Fitting a minibinder to a thiamine pyrophosphate enzyme domain

How can a small protein cover a helical surface where alanine and glycine lie among leucines and methionines, with two glutamates to one side? Nonpolar atoms benefit from being shielded from water, while charged groups are costly to bury. This problem is posed by a bacterial target, a thiamine pyrophosphate enzyme N-terminal TPP-binding domain-containing protein.

Target sequence: MEIARSTEAVGEDAGSPWAPIIFEALKDADVKQVTYVPDAGHTRLIGMCSDAPEMDAMVLTTEEEGIAVAAGAWLGGQRSAMLMQSSGVGNCVNMLSLLASCRMPFLTIVTMRGEYQEFNPWQVPMGQATQQALELMNVIVTRIDRLEDLDSLVRSAAAMAFDGDQAVAVLLSQRLLGAKKWVK

The starting minibinder, 65 residues long, meets the site with five strands: GVRIVEFKSTSNFDLDEYDGKEVVYEDDNYTLYLFRVKENGKEYFYVVLKNYIEGRYYVVKFEIS

Computed backbone of the complex, before any changes:
């Protein structure tokens, strides 16, 4: 049996049913630019966006670049989405204040990592540190734990972002993604 | 529409080389600029985010179709 290449071997996200649902939501929201950081658990979704002729999938070297691209898209009258993992929120937290101050439409899809490997059972409330950091910076957070909720909740998040001129983060819980650890 | 054709981050960006810069947003931490540039006979718009906390510029170049 042939072992899949590392980009395809990020197993659960490569064949994951959640990626097509998010892709169709982004497409239906007329998202034209999708930015991503490699190894963030979005392999299938990135592939779908890259293959879509109506989208530009752009690799970032740092998450701050994704916020600047979103600003450019906004000022140019287009919609963008940023794909990252939870550690990436920490890498750009000080630039998140710009989003609220400008009332910039912003949509990010965040794969949650570290929820099960952090500490003891009380860690579930502390595992919301990513959500708390986002909310401190006035980003509206939508956490999605179940596949059956995904379509409606991601579409609501996109509407809040692009029709409501809000900064919105969609958190894909590790339960939704599967219980695997990933190293960036 | 518009199409983003390039972006970069740098500590060295010479804003003084560009005329007609509109300040879209400014606070103690950030300035967001928008301006037109003609390069090689084509017109582009630049969005430049100056981050005073980091001492860096985030430069986004896009064209109008």
């Amino acid at each position: 049996m042939e072992i899949a290449r590392s980009t395809e071997a990020v197993g659960e996200d490569a064949g994951s049913p959640w990626a097509p649902i998010i892709f169709e939501a982004l497409k239906d929201a007329d998202v034209k630019q999708v930015t991503y950081v490699p190894d963030a658990g979005h392999t299938r979704l990135i592939g779908m966006c890259s293959d879509a002729p109506e989208m530009d999938a752009m690799v970032l070297t740092t998450e701050e670049e994704g916020i600047a691209v979103a600003a450019g898209a906004w000022l140019g009258g287009q919609r963008s989405a940023m794909l990252m993992q939870s550690s990436g929120v920490g890498n750009c937290v000080n630039m998140l204040s710009l989003l609220a101050s400008c009332r910039m439409p912003f949509l990010t899809i965040v794969t949650m990592r570290g929820e099960y490997q952090e500490f003891n059972p009380w860690q579930v409330p502390m595992g919301q540190a990513t959500q708390q950091a986002l909310e401190l910076m006035n980003v509206i957070v939508t956490r999605i734990d179940r596949l059956e909720d995904l379509d409606s909740l991601v579409r609501s998040a996109a509407a809040m972002a692009f029709d409501g001129d809000q900064a919105v983060a969609v958190l894909l819980s590790q339960r939704l993604l599967g219980a695997k650890k990933w190293v960036k | 529409g518009v199409r983003i054709v390039e972006f970069k981050s740098t500590s060295n960006f010479d804003l003084d080389e560009y005329d007609g810069k509109e300040v879209v947003y400014e606070d103690d931490n950030y300035t967001l600029y928008l301006f037109r540039v003609k390069e090689n006979g084509k017109e582009y718009f630049y969005v430049v985010l100056k981050n005073y906390i980091e001492g860096r510029y985030y430069v986004v170049k896009f064209e109008i179709s």

All structures and outcomes here are computed predictions, and none has been checked by experiment. Each step starts from the best design so far. Target residues are labelled as such, and all others belong to the binder.

Q: What does Y58→N, in strand 5, do to the starting design?

A: The modelled interface deteriorates sharply. Y58 lies against target E64, E65, A68 and M95, whereas the asparagine variant cannot be placed reliably. A short amide probably cannot replace a ring that spans both acidic and nonpolar neighbours. Y58 stays.

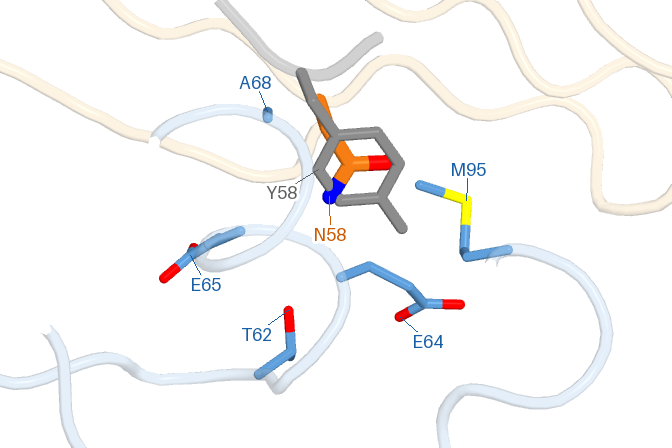
Y58→N near target E64, E65, A68 and M95, with the old side chain gray, the new one orange and target residues blue. Here and below, any dashes link polar atoms that lie close in one sampled model; the text counts only contacts that most of the models share.

Q: How does Y58→R compare?

A: It too ranks far lower than the start, and its placement is uncertain. Arginine could in principle pair with the target glutamates, but its charge seems a poor exchange for an aromatic face over target A68 and M95.

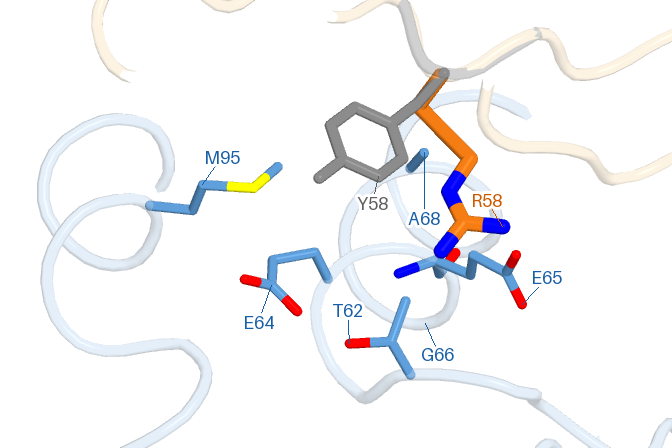
Y58→R laid onto the earlier design's pose, near target E64, E65, A68 and M95.

Q: What follows from Y30→L/N51→D, in strands 3 and 4?

A: The pair is predicted to be harmful and is dropped. Y30 hydrogen-bonds to the backbone of target N94 and M95 and rests on target M95 and L98, while N51 only grazes that methionine. The variant has no dependable pose, and this step alone cannot separate the two edits.

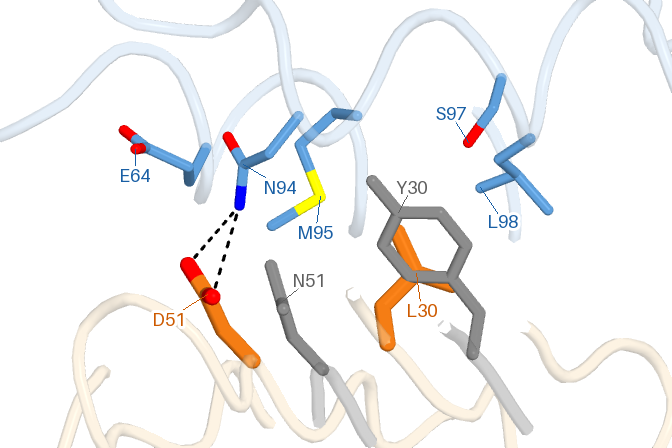
Y30→L/N51→D with target E64, N94, M95 and L98.

Q: How does F7→L, in strand 1, fare?

A: The modelled interface improves, and the edit is kept. Leucine retains the ring's contacts with target M58, E65 and V69 but gives up target L60. Elsewhere, S9 gains a backbone hydrogen bond to target E65, Y30 settles against target N94, and F45 reaches target G72. The smaller side chain may let the strands sit closer.

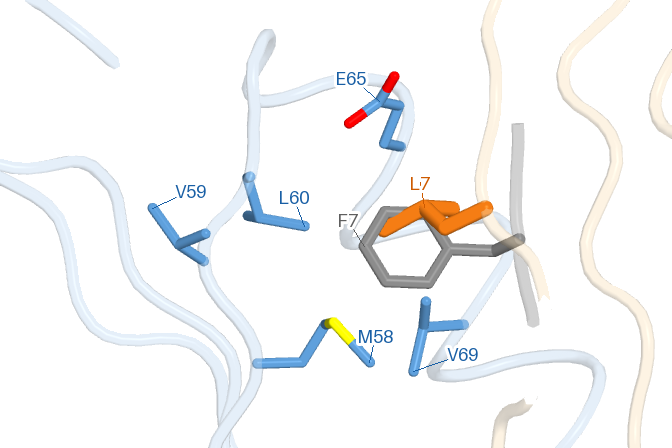
F7→L with target M58, L60, E65 and V69.

Q: What is the effect of Y25→F, in strand 2?

A: It is predicted to be harmless, but brings no gain, so Y25 stays. Either ring covers target L98, S101 and C102, suggesting that the hydroxyl matters little. The new packing of Y30 on target N94 and F45 on target G72 disappears at no evident cost.

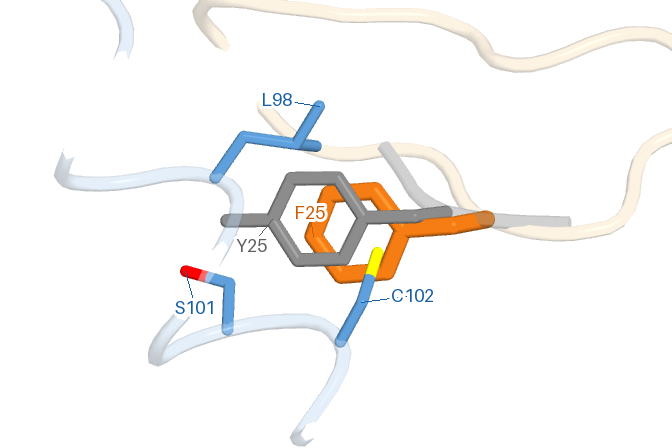
Y25→F with target L98, S101 and C102.

Q: Where does K8→E/L32→K, in strands 1 and 3, rank?

A: It ranks far lower and is discarded. K8 hardly meets target E65, while L32 sits on target A71, and the variant finds no reliable position. Burying lysine against alanine is a plausible cause, as is bringing another acid near target E65, but neither is tested alone.

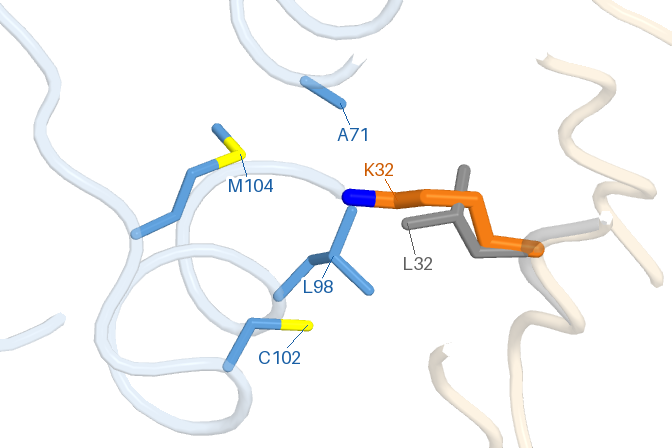
L32→K superimposed on the earlier design's pose, near target A71, L98 and C102.

Q: What happens with L49→P, in strand 4?

A: The modelled interface deteriorates severely, so L49 stays. Leucine nestles against target M95 and L98, and with proline no convincing pose emerges. Proline has less nonpolar reach and lacks a backbone NH, so both the packing and the strand may suffer.

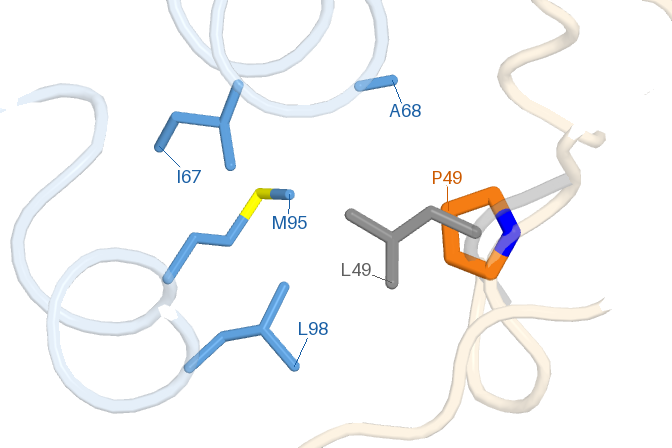
L49→P laid onto the earlier design's pose, near target I67, A68, M95 and L98.

Q: What does the loop edit E54→R do?

A: The ranking is about the same, and E54 remains. Glutamate sits near the like charge of target E64, whereas arginine touches it and forms a salt bridge. Y58 also gains a hydrogen bond to target E64, while F45 leaves target G72. Water may screen these charges enough that pairing them adds little.

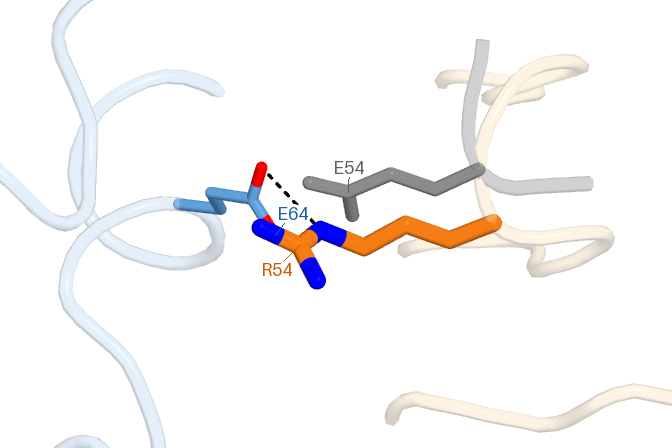
E54→R with target E64.

Q: How does L49→G/N51→F, both in strand 4, turn out?

A: It is predicted to be very harmful and is set aside. The side chain covering target M95 and L98 is gone, and the binder's placement becomes uncertain. Glycine probably leaves a gap and loosens the strand, though the new ring at 51, a position that only brushed target M95, could contribute.

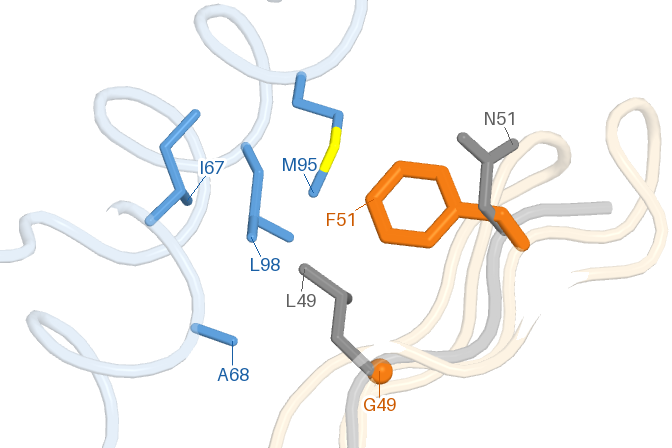
L49→G/N51→F overlaid on the earlier design's pose, near target I67, A68, M95 and L98.

Q: What comes of V47→I, in strand 4?

A: The design ranks far lower, so valine stays. V47 lies on target G72, and the isoleucine variant has no trustworthy pose. Glycine lets a partner approach the helix backbone closely, so there may be no room for even one more carbon.

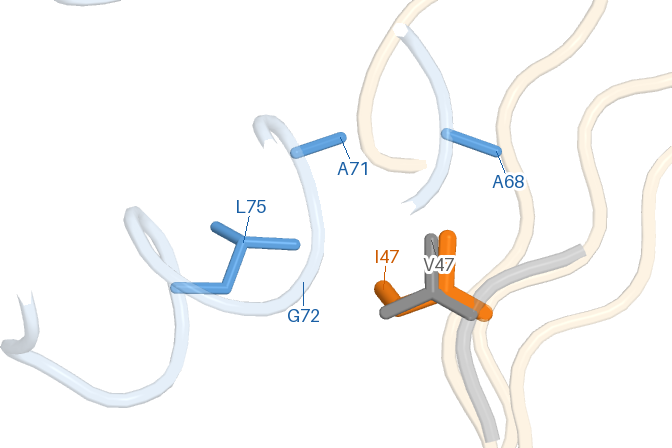
V47→I with target A68, A71, G72 and L75.

Q: What does Y30→L, in strand 3, do alone?

A: The modelled interface improves greatly, and the edit is carried forward. Leucine gives up tyrosine's hydrogen bonds to the backbone of target N94 and M95 and touches only the methionine. Meanwhile D27 gains a hydrogen bond to target S97, and L49 reaches target I67. Removing the ring may let its neighbours fit better. This points to N51→D as the earlier pair's liability, although that design also lacked F7→L.

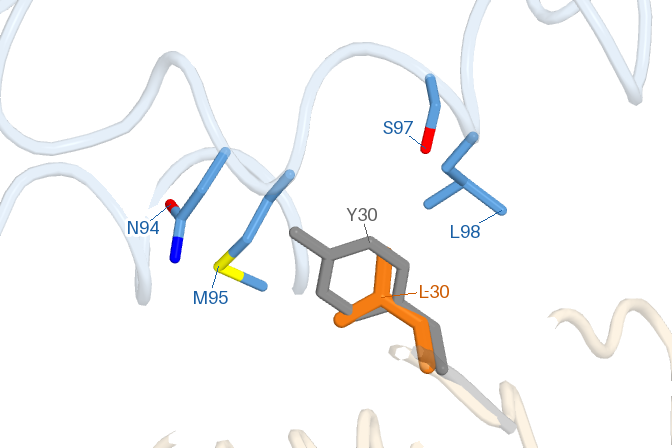
Y30→L with target N94, M95, S97 and L98.

Q: How does L49→K, in strand 4, fare?

A: It is predicted to be strongly harmful and is rejected. L49 now contacts target I67, A68, M95 and L98, and the lysine variant cannot be positioned with confidence. This nonpolar patch probably offers nothing to compensate for burying a charge.

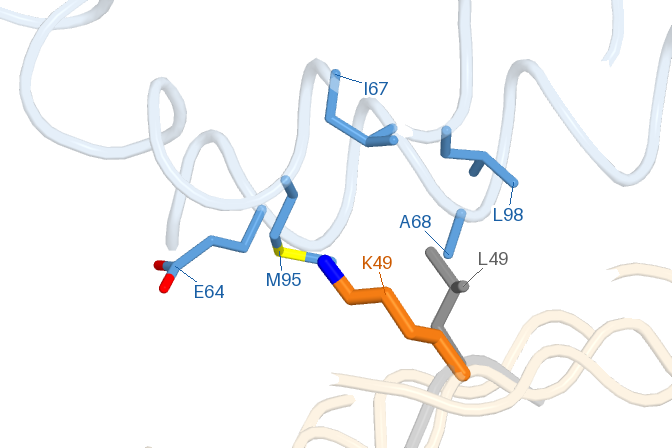
L49→K laid onto the earlier design's pose, near target I67, A68, M95 and L98.

Q: What about K8→Y/F45→N, in strands 1 and 4?

A: The pair ranks far lower and is dropped. Position 8 skims target E65 either way, but F45 covers target G72 and G76, whereas asparagine holds no lasting contact. L7 also leaves target M58, V24 leaves target L75, and S9 loses its backbone hydrogen bond to target E65. Losing F45 is the likelier cause, though it is not isolated.

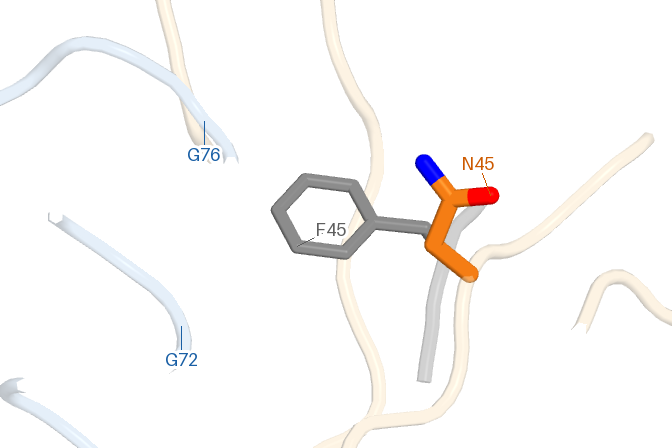
F45→N with target G72 and G76.

Q: What results from V2→L/L34→K, in strands 1 and 3?

A: The pair is predicted to be helpful, and both edits are kept. L2 still touches target Q78, adds target G76, and shifts its backbone hydrogen bond from target Q78 to target Q33. K34 meets target L75 as leucine did, presumably through its hydrocarbon stem. F45 gains target L75, while L7 loses target M58 and L49 loses target I67. Neither edit can be credited alone.

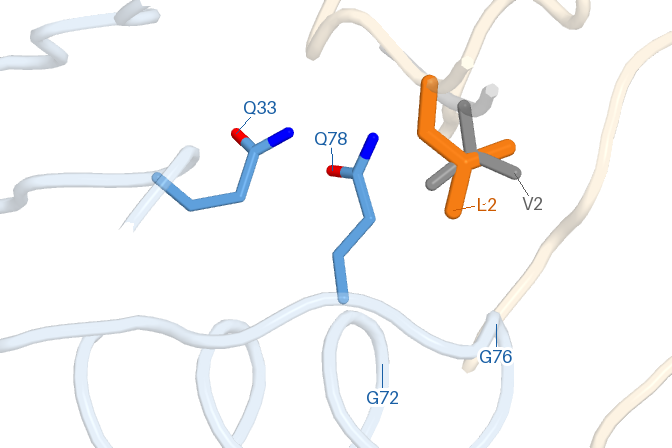
V2→L with target Q33, G76 and Q78.

Q: Where does F45→Y, in strand 4, rank?

A: It ranks about level, so F45 stays. Both rings cover target L75 and G76, and tyrosine adds hydrogen bonds to the backbone of target G72 and G76. These may only repay the cost of taking the hydroxyl out of water.

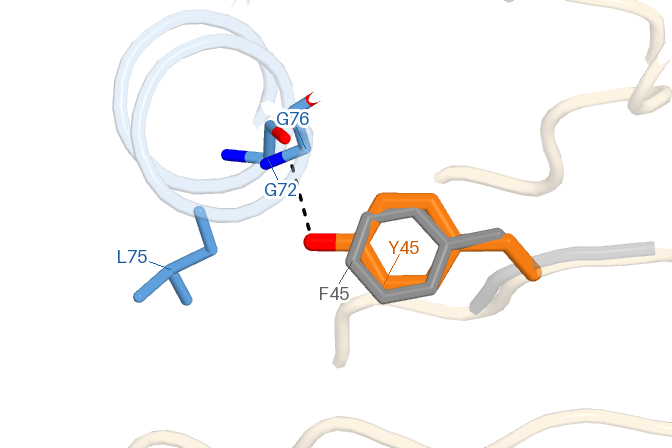
F45→Y with target G72, L75 and G76.

Q: What does L7→Y do in strand 1?

A: The modelled interface deteriorates greatly, and L7 is retained. Tyrosine trades target E65 and V69 for target M58, V59 and L60, hydrogen-bonding to the backbone of target V59. Backbone hydrogen bonds from L2 to target Q33 and from I4 to target D56 vanish, suggesting that the larger residue displaces the strand.

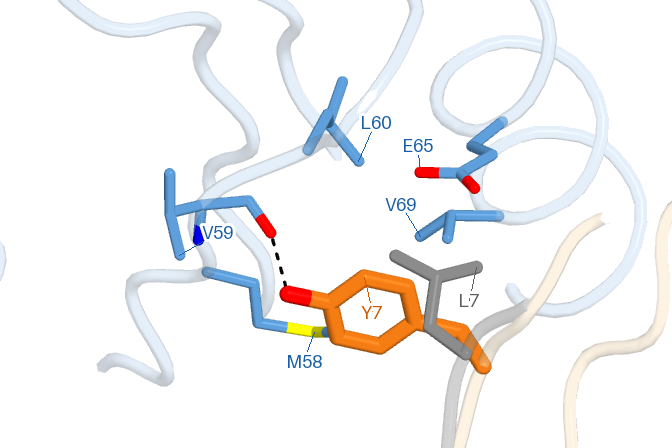
L7→Y with target M58, V59, L60, E65 and V69.

Q: How does V24→M/K34→F, in strands 2 and 3, compare?

A: It ranks lower and is not kept. Both positions still meet target L75, and M24 adds target W74. F45 gains target G72 and Y58 gains target T62, but L7 leaves target V69, L49 leaves target L98, and L2 loses its backbone hydrogen bond to target Q33. Bulk from either edit may tilt the binder.

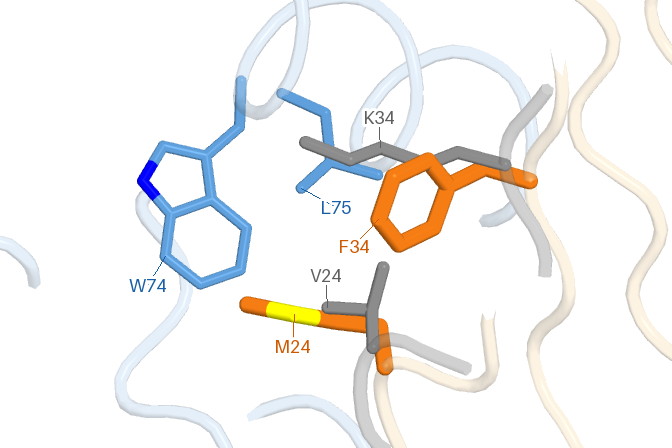
V24→M/K34→F with target W74 and L75.

Q: What is the effect of V47→Q, in strand 4?

A: It is predicted to be very harmful, so V47 remains. Valine touches only target G72, while glutamine also reaches target A68 and A71 and hydrogen-bonds to the backbone of the former. L7 regains target M58, but L49 loses target A68. As with isoleucine, crowding is a reasonable explanation.

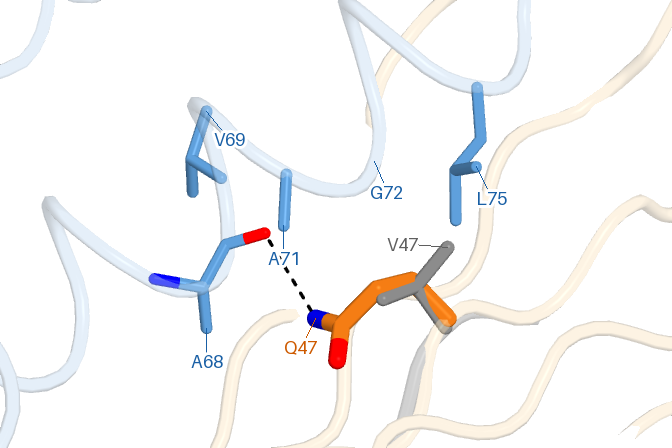
V47→Q with target A68, A71 and G72.

The best design overall carries V2→L/F7→L/Y30→L/L34→K. It ranks far higher than the start, and its interface is predicted with confidence.

Final sequence: GLRIVELKSTSNFDLDEYDGKEVVYEDDNLTLYKFRVKENGKEYFYVVLKNYIEGRYYVVKFEIS

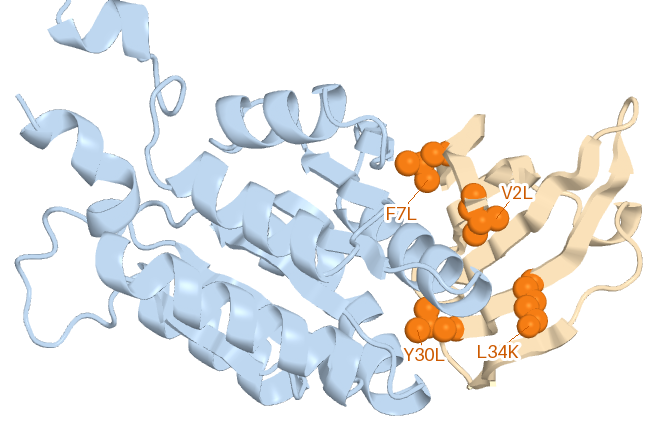
The final complex, with the target pale blue, the binder pale orange and side chains that differ from the start as orange spheres.

The predictions favor strands that lay closely fitted nonpolar side chains across the target's helices. They prefer leucine at 49 over target A68, M95 and L98, a compact valine at 47 against target G72, and tyrosine at 58 between the target's glutamates and M95. Leucine outranks the aromatic residues tried at 7 and 30, while either phenylalanine or tyrosine serves at 25 and 45. Support for L2, L32 and K34 comes only from paired edits.

The backbone hydrogen bonds from strand 1 to target Q33, D56 and E65 appear worth preserving. The predictions disfavor extra bulk at 7 or 47, charge or proline at 49, and asparagine or arginine at 58. An added hydrogen bond or salt bridge is not enough to raise a design's rank here, and side-chain fit appears to matter more.